# Tuning a nanobody against a Streptomyces NIPSNAP protein

The target is a NIPSNAP domain-containing protein from an unclassified Streptomyces.

Target sequence: MITCHLRYEIDPRQVSAFEEYVTGWIPIVNRLGGTHHGCFLPSEGANDIAYALFSFPSLAAYESYREAIRRDAEARGLWQLSEQTGCIRRFDRTFLRPVTGVTGARATA

Starting nanobody, numbered sequentially along its chain: EVQLVESGGGVVQPGGSLRLSCVASRIDFSRSSMAWYRQTPGNQRDWLATIGARGYTYYADSVKGRFTVSRDNAKNTVYLQMNSLRPEDTALYYCRDNYDQYWGQGTLVTVSS

Co-folded model of the target and the binder:
Amino acid sequence: MITCHLRYEIDPRQVSAFEEYVTGWIPIVNRLGGTHHGCFLPSEGANDIAYALFSFPSLAAYESYREAIRRDAEARGLWQLSEQTGCIRRFDRTFLRPVTGVTGARATA
Amino acid sequence: EVQLVESGGGVVQPGGSLRLSCVASRIDFSRSSMAWYRQTPGNQRDWLATIGARGYTYYADSVKGRFTVSRDNAKNTVYLQMNSLRPEDTALYYCRDNYDQYWGQGTLVTVSS
Repeated sequence: MITCHLRYEIDPRQVSAFEEYVTGWIPIVNRLGGTHHGCFLPSEGANDIAYALFSFPSLAAYESYREAIRRDAEARGLWQLSEQTGCIRRFDRTFLRPVTGVTGARATA
Repeated sequence: EVQLVESGGGVVQPGGSLRLSCVASRIDFSRSSMAWYRQTPGNQRDWLATIGARGYTYYADSVKGRFTVSRDNAKNTVYLQMNSLRPEDTALYYCRDNYDQYWGQGTLVTVSS
């Protein structure tokens, strides 16, 4: 099991567009072999930092996911939304080993 | 608990139009992004269109210009206006809540000459 942590630097004038973008990935990740853990928008503090978390069984499963989204029409629609609005300024992707059984776990799909 | 109910499907001639509706209950509809999909037998569900909580819309290339998604938050309803229908548009049509991942039961659209 491997967890992808996405840290986004966003345009604070485009938080609504970013919300559509980042939540649009939830069904895509879930149907392509992943488990989406949620999206986190700016609240208190910095007004331009957001996060998303999702997991795959392995890096090999993640690579298959990356190949699949290249041909996915819904993913293309999201990329077009991000390009048209400029909501994402940059992002960092980090792969982590999850610790299972911790408090606060939610029902999985 | 959460229910998405599609309606408005039926039989129509090529070039015709239909308007599908999806009524949502027990979700925070005003904060939900809603999407339409369709499925033919033996195939995966194909994404068609999405309308965000704030009104952003985007479409699959196969339906852009022919289909329009819209929403009425007062009625907890998302719509799909389908124009210039073709036989290949024949499918079971589903709405989905993208935030909480709920599906409706589908409504059948048949386009036959």

Every structure and binding outcome here comes from prediction, and none from measurement.

## CDR2 and CDR3 along the target's E20 helix

Step 1 makes G52S in the nanobody's CDR2, and the variant ranks far lower than the starting design. In that design, G52 only grazes the target's E20. With serine in its place, the nanobody has no reliably predicted position on the target. Glycine fits tight spaces and allows backbone angles that other residues resist, so even a small side chain may crowd this spot or reshape the loop. The starting design remains the parent, meaning the best design so far and the base for the next step.

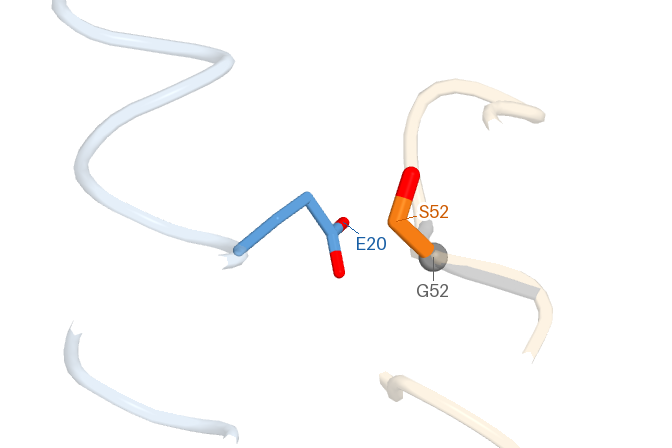
G52S laid onto the parent's pose beside target E20, with the old side chain in gray, the new one in orange and the target's residues in blue. Only one of the repeated predictions is pictured each time, with dashes for its possible hydrogen bonds; a bond that most other predictions lack is treated as absent in the text.

Step 2 moves to CDR3 with R96M+Q101M, a pair expected to hurt badly. In the parent, R96 rests against target P27, while Q101 lies against target I26 and P27 and hydrogen-bonds to N30. Methionine keeps a long side chain at each position but gives up arginine's charge and glutamine's polar amide. The predicted complex is too uncertain to show which loss matters, and neither mutation is kept.

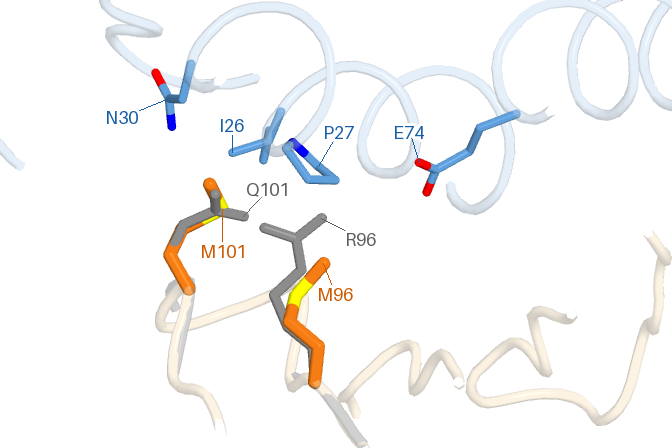
R96M+Q101M overlaid on the parent's pose, near target I26, P27, N30 and E74.

Back in CDR2, step 3 tries A53T+Y58F and underperforms the parent in silico. The nanobody's A53 hydrogen-bonds to target E20 through its backbone, and Y58 covers target G77, L78 and L81 on a second helix. Threonine adds a branch close to that backbone, while phenylalanine removes the tyrosine hydroxyl. No dependable pose emerges, so the contacts cannot tell us which change is responsible.

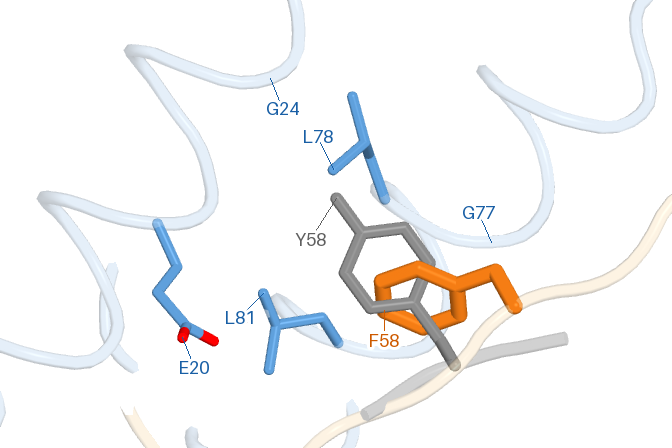
Y58F with target E20, G24, G77, L78 and L81.

The step 4 variant, G52R+Y58F, is expected to be a much weaker binder. Its placement is unresolved, leaving it unclear whether F58 still covers the target's leucines. Since serine alone is so costly at nanobody position 52, the far larger arginine is the natural suspect, although this pair does not isolate it.

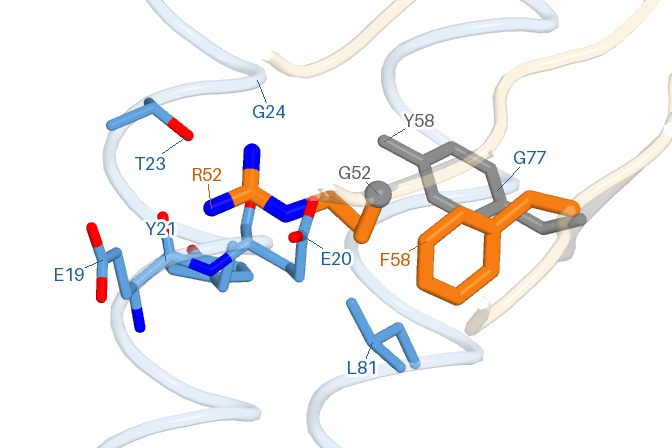
G52R+Y58F superimposed on the parent's pose, with target residues including E20, G24, G77 and L81.

Step 5 combines G52R+Y56W, which also ranks far below the parent. The nanobody's Y56 normally spans the two helices, touching target A17 on one and L81 on the other, but the variant finds no convincing fit. Arginine near the target's acidic E20 might look like a ready-made salt bridge. Opposite charges help only if there is room to bring them together, however, and both mutations add bulk to the loop.

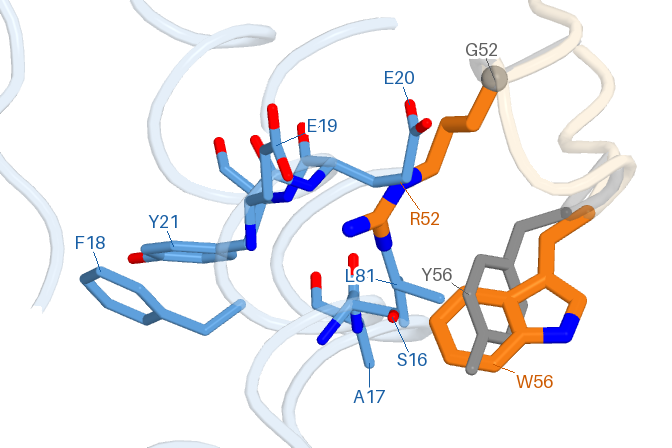
G52R+Y56W placed on the parent's pose, with target residues including S16, A17, E20 and L81.

## CDR3 beside target P27

Step 6 introduces R96G+N98T, and it outperforms the parent in silico. The nanobody's R96 had leaned on target P27, whereas G96 makes no consistent contact. N98 had brushed target T23, P27 and E74, and T98 brushes only P27. The framework contacts change as well: the nanobody's K64 gains a hydrogen bond to target Q80, and its Y37 loses one to target E74.

The thinner local contacts do not explain the improvement. Perhaps the altered CDR3 lets the whole nanobody settle differently, but neither mutation can be credited alone. Both are carried into the new parent.

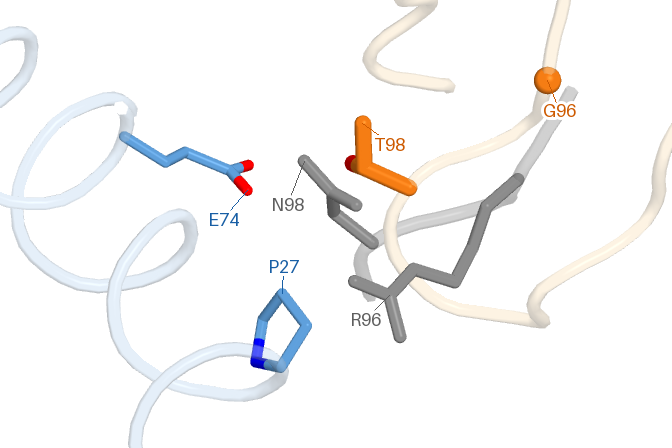
R96G+N98T beside target P27 and E74.

## CDR1 and CDR2 around target E20

With G52E+Y58F, step 7 ranks far lower than its new parent. Glutamate puts both bulk and a negative charge where G52 skims the target's E20, and the prediction no longer settles on a clear binding mode. Charge repulsion could contribute, but variants with neutral serine and positive arginine also fare very poorly. A need for glycine's size or flexibility fits all of them better.

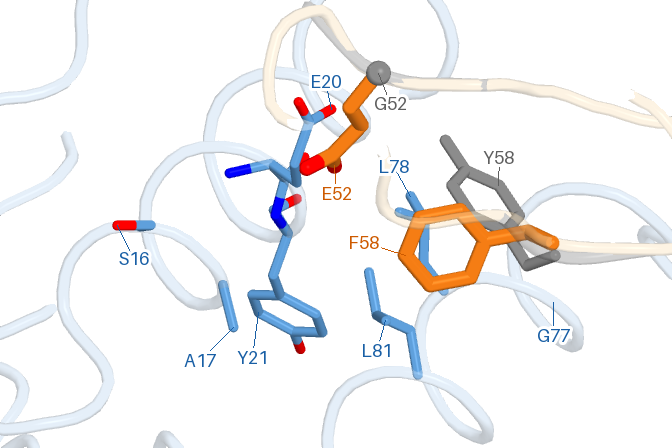
G52E+Y58F laid over the parent's pose, with target residues including A17, E20, L78 and L81.

Step 8 makes a single CDR1 mutation, S33F, which is expected to help. The nanobody's S33 hydrogen-bonds to target E20 in the starting design, but in the current parent it hardly reaches that residue. Phenylalanine lies against both E20 and T23 of the target, plausibly covering the nonpolar portions of their side chains.

CDR2 engages more closely too. Its R54 now presses against target E20, and the backbones of G55 and Y56 gain hydrogen bonds to the same glutamate. The ring may therefore both fill a gap and help seat the neighboring loop. S33F joins the parent.

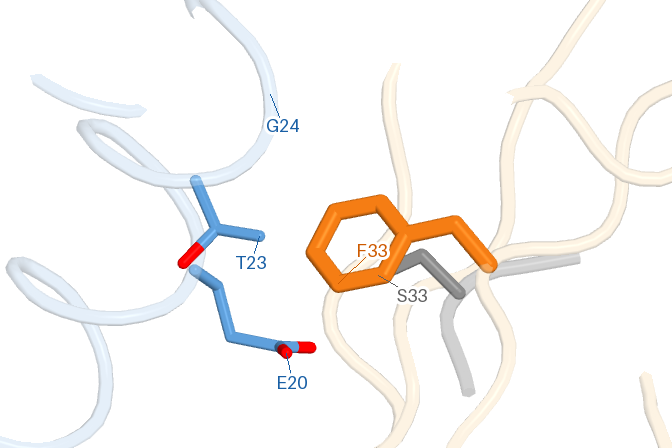
S33F with target E20, T23 and G24.

## The aromatic residues across the two helices

Y56L, the mutation in step 9, is expected to weaken binding sharply. In the parent, Y56 reaches target S16, A17 and E20 on one helix and L81 and T85 on the other. Leucine keeps the backbone hydrogen bond to E20 and still meets A17, E20 and L81, but loses S16 and T85. Hydrophobicity alone seems insufficient here, probably because a short, branched side chain cannot cover the surface as a broad, flat ring does.

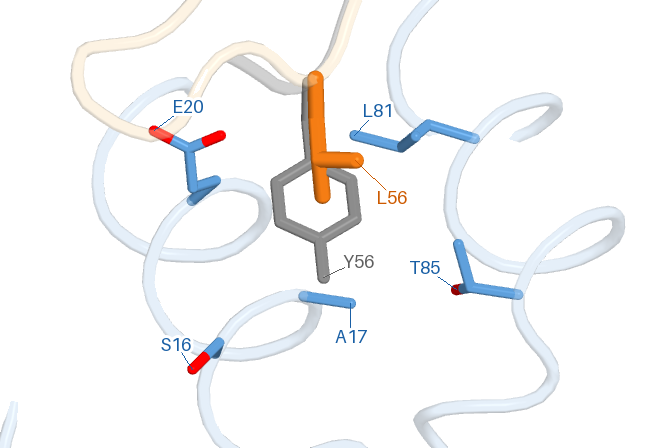
Y56L among target S16, A17, E20, L81 and T85.

Step 10 pairs G52Y+Y56F and underperforms by a wide margin in silico. Phenylalanine preserves the ring at nanobody position 56, but tyrosine adds a large side chain where glycine sits next to target E20. There is no trustworthy pose from which to read new contacts, as with every other variant that replaces G52.

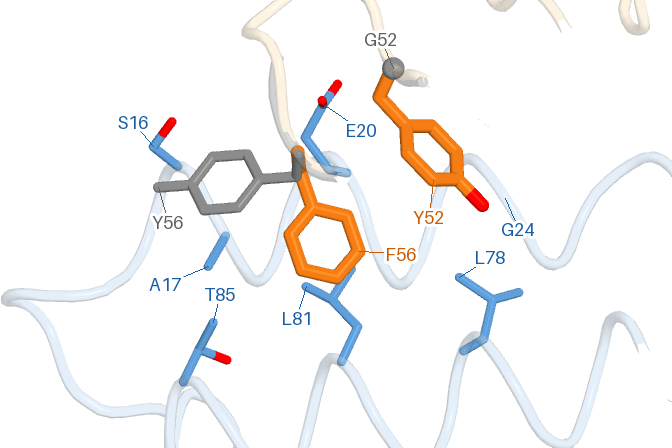
G52Y+Y56F overlaid on the parent's pose, with target residues including E20, G24, L78 and L81.

In step 11, R54Y+Y56F ranks lower than the parent. F56 reproduces the contacts of Y56, and Y54 stays against target S16 and E20 while also lying against E19. The clearest chemical change is that R54's salt bridge with target E19 becomes a hydrogen bond from a neutral side chain. That points to the lost positive charge as the likely cost, though the two mutations arrive together.

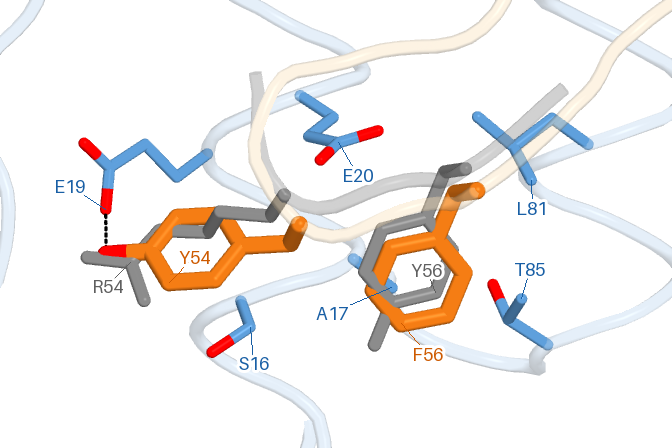
R54Y+Y56F near target S16, A17, E19, E20, L81 and T85.

Step 12 changes both CDR2 tyrosines with Y56W+Y58S, giving what is expected to be a far weaker binder. Tryptophan enlarges the ring that spans the helices, and serine removes the ring covering target G77, L78 and L81. Crowding at one site and a gap at the other are both plausible, but the modelled placement is too doubtful to confirm either.

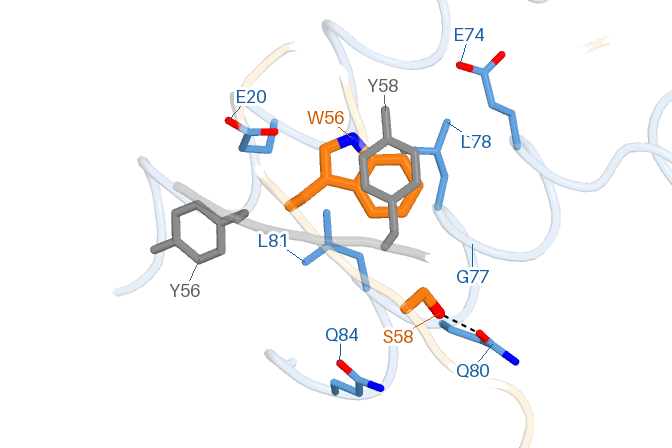
Y56W+Y58S with target residues including E20, G77, L78, L81 and Q84.

Step 13 brings Y58H+Y99L, and the design ranks far lower. H58 still meets target G77 and L78 but no longer reaches L81. In CDR3, L99 keeps target P27 while trading I26 for T23, and the nanobody's G55 loses its backbone hydrogen bond to target E20. Each smaller side chain gives up a hydrophobic partner, so either could contribute to the drop. The step 8 design remains the parent.

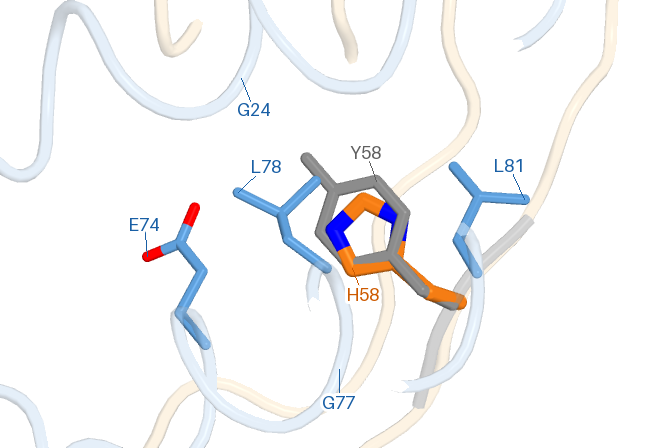
Y58H beside target G24, E74, G77, L78 and L81.

## Target E19 and the patch around I26

Step 14 makes R54K+Y99F, which ranks higher than the parent. K54 preserves the salt bridge with target E19, the contacts with S16 and E20, and the backbone hydrogen bond to E20. It also lies snugly against E19. Meanwhile F99 keeps target I26 and P27 and adds T23.

Both mutations retain the chemistry that seems to suit their sites: a positive charge by a glutamate, and a ring on a largely nonpolar patch. Their contributions cannot be separated, and they go forward together as the new parent.

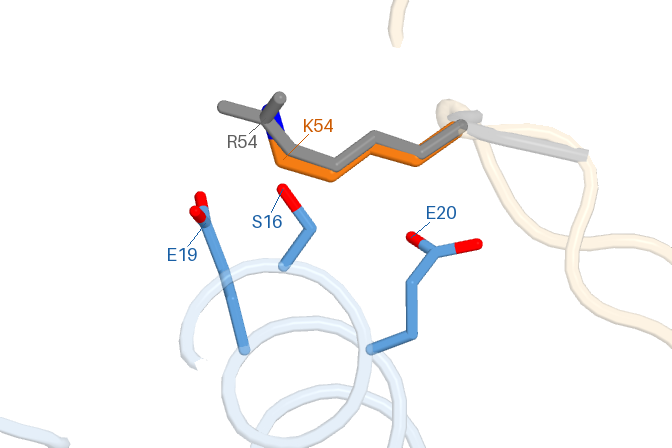
R54K next to target S16, E19 and E20.

## CDR2 between target A17 and L81

Y56H, tried alone in step 15, is expected to hurt. Histidine keeps the parent's contacts with target S16, A17, E20 and L81, and even adds hydrogen bonds to S16 and the backbone of A17. Elsewhere, the nanobody's F33 loses touch with target G24. Extra hydrogen bonds need not be a net gain, because polar groups must shed water to form them. A smaller, more polar ring may simply suit the surface around target A17 and L81 less well.

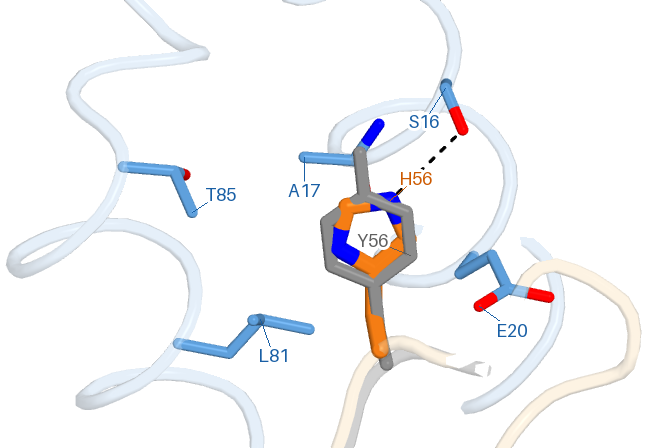
Y56H with target S16, A17, E20, L81 and T85.

Step 16 tests Y56F+Y58M, and this pair underperforms in silico. Both new side chains touch the same target residues as the tyrosines they replace. The nanobody's Y37 regains its hydrogen bond to target E74, while its K54 loses contact with target S16. These shifts offer no clear explanation, though flexible methionine may cover target G77, L78 and L81 less effectively than a rigid ring.

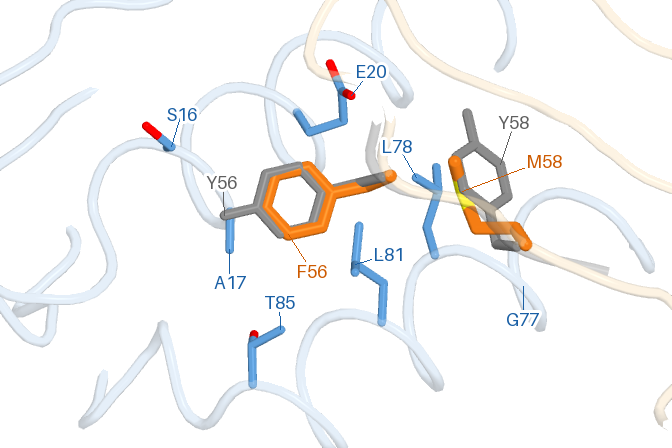
Y56F+Y58M with target residues including A17, E20, G77, L78 and L81.

Step 17 takes Y56F by itself, and it ranks about level with the parent. F56 holds all of the tyrosine's contacts and adds target T85, with no evident benefit, so the parent keeps Y56. The hydroxyl appears dispensable as long as the ring remains. This result also implicates Y58M in step 16, which shares the same parent, and supports the suspicion about R54Y in step 11.

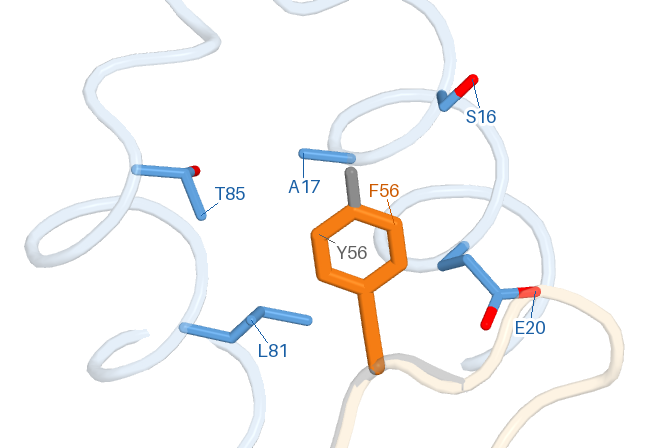
Y56F amid target S16, A17, E20, L81 and T85.

In step 18, A53L+Y58F yields a design expected to be a weaker binder. L53 retains the backbone hydrogen bond to target E20, and F58 still covers target G77, L78 and L81, so the contacts do not account for the decline. As in step 3, a larger residue at nanobody position 53 comes with the loss of the hydroxyl at 58, and either could be responsible. The parent is unchanged.

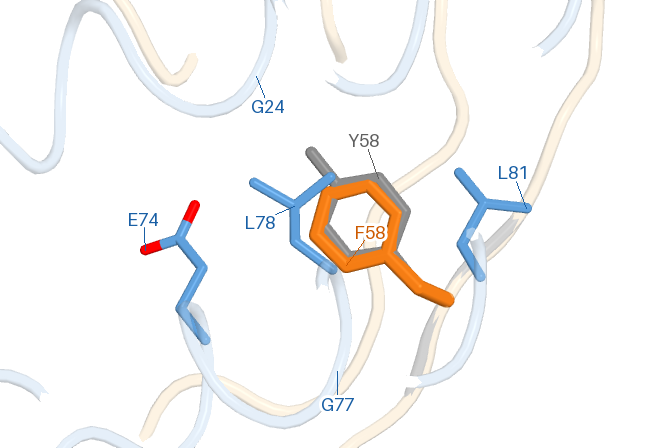
Y58F near target G24, E74, G77, L78 and L81.

## What this target wants from a binder

The best design overall is the one from step 14, carrying S33F+R54K+R96G+N98T+Y99F. It ranks far higher than the starting nanobody, and its interface is predicted with confidence.

Final sequence: EVQLVESGGGVVQPGGSLRLSCVASRIDFSRSFMAWYRQTPGNQRDWLATIGAKGYTYYADSVKGRFTVSRDNAKNTVYLQMNSLRPEDTALYYCGDTFDQYWGQGTLVTVSS

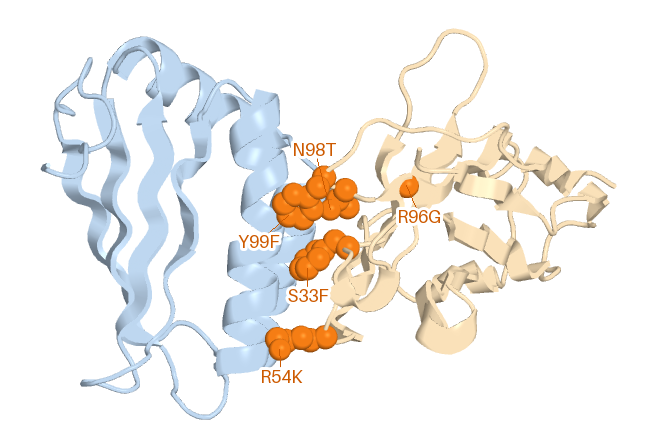
The whole final complex, with the target in pale blue, the nanobody in pale orange and the side chains that differ from the start as orange spheres.

The predictions favor a binder organized around the target's E20. The nanobody's backbone at A53, K54, G55 and Y56 hydrogen-bonds to this glutamate, and glycine at 52 probably gives the loop the room or shape it needs. Phenylalanine at nanobody position 33 covers target E20, T23 and G24, and is the only improvement traced to a single mutation. Position 54 appears to prefer a positive side chain that can pair with target E19.

Around that center, the predictions favor aromatic rings. Tyrosine or phenylalanine suits nanobody position 56, between target A17 and L81. Tyrosine is the best-supported choice at 58, over target G77, L78 and L81, although no replacement there is tested alone. In CDR3, the best design sets F99 against target T23, I26 and P27, with small residues at 96 and 98. The framework also contributes, through positions that no step mutates: W47 rests on target A73 and E74, D61 forms a salt bridge with target R76, and both D61 and K64 hydrogen-bond to target Q80.

The predictions argue most consistently against any side chain at nanobody position 52. They also disfavor leucine or histidine at 56 and methionine at 58. With less certainty, since the evidence comes from paired mutations, they count against serine or histidine at 58, added bulk at 53 and loss of the charge at 54.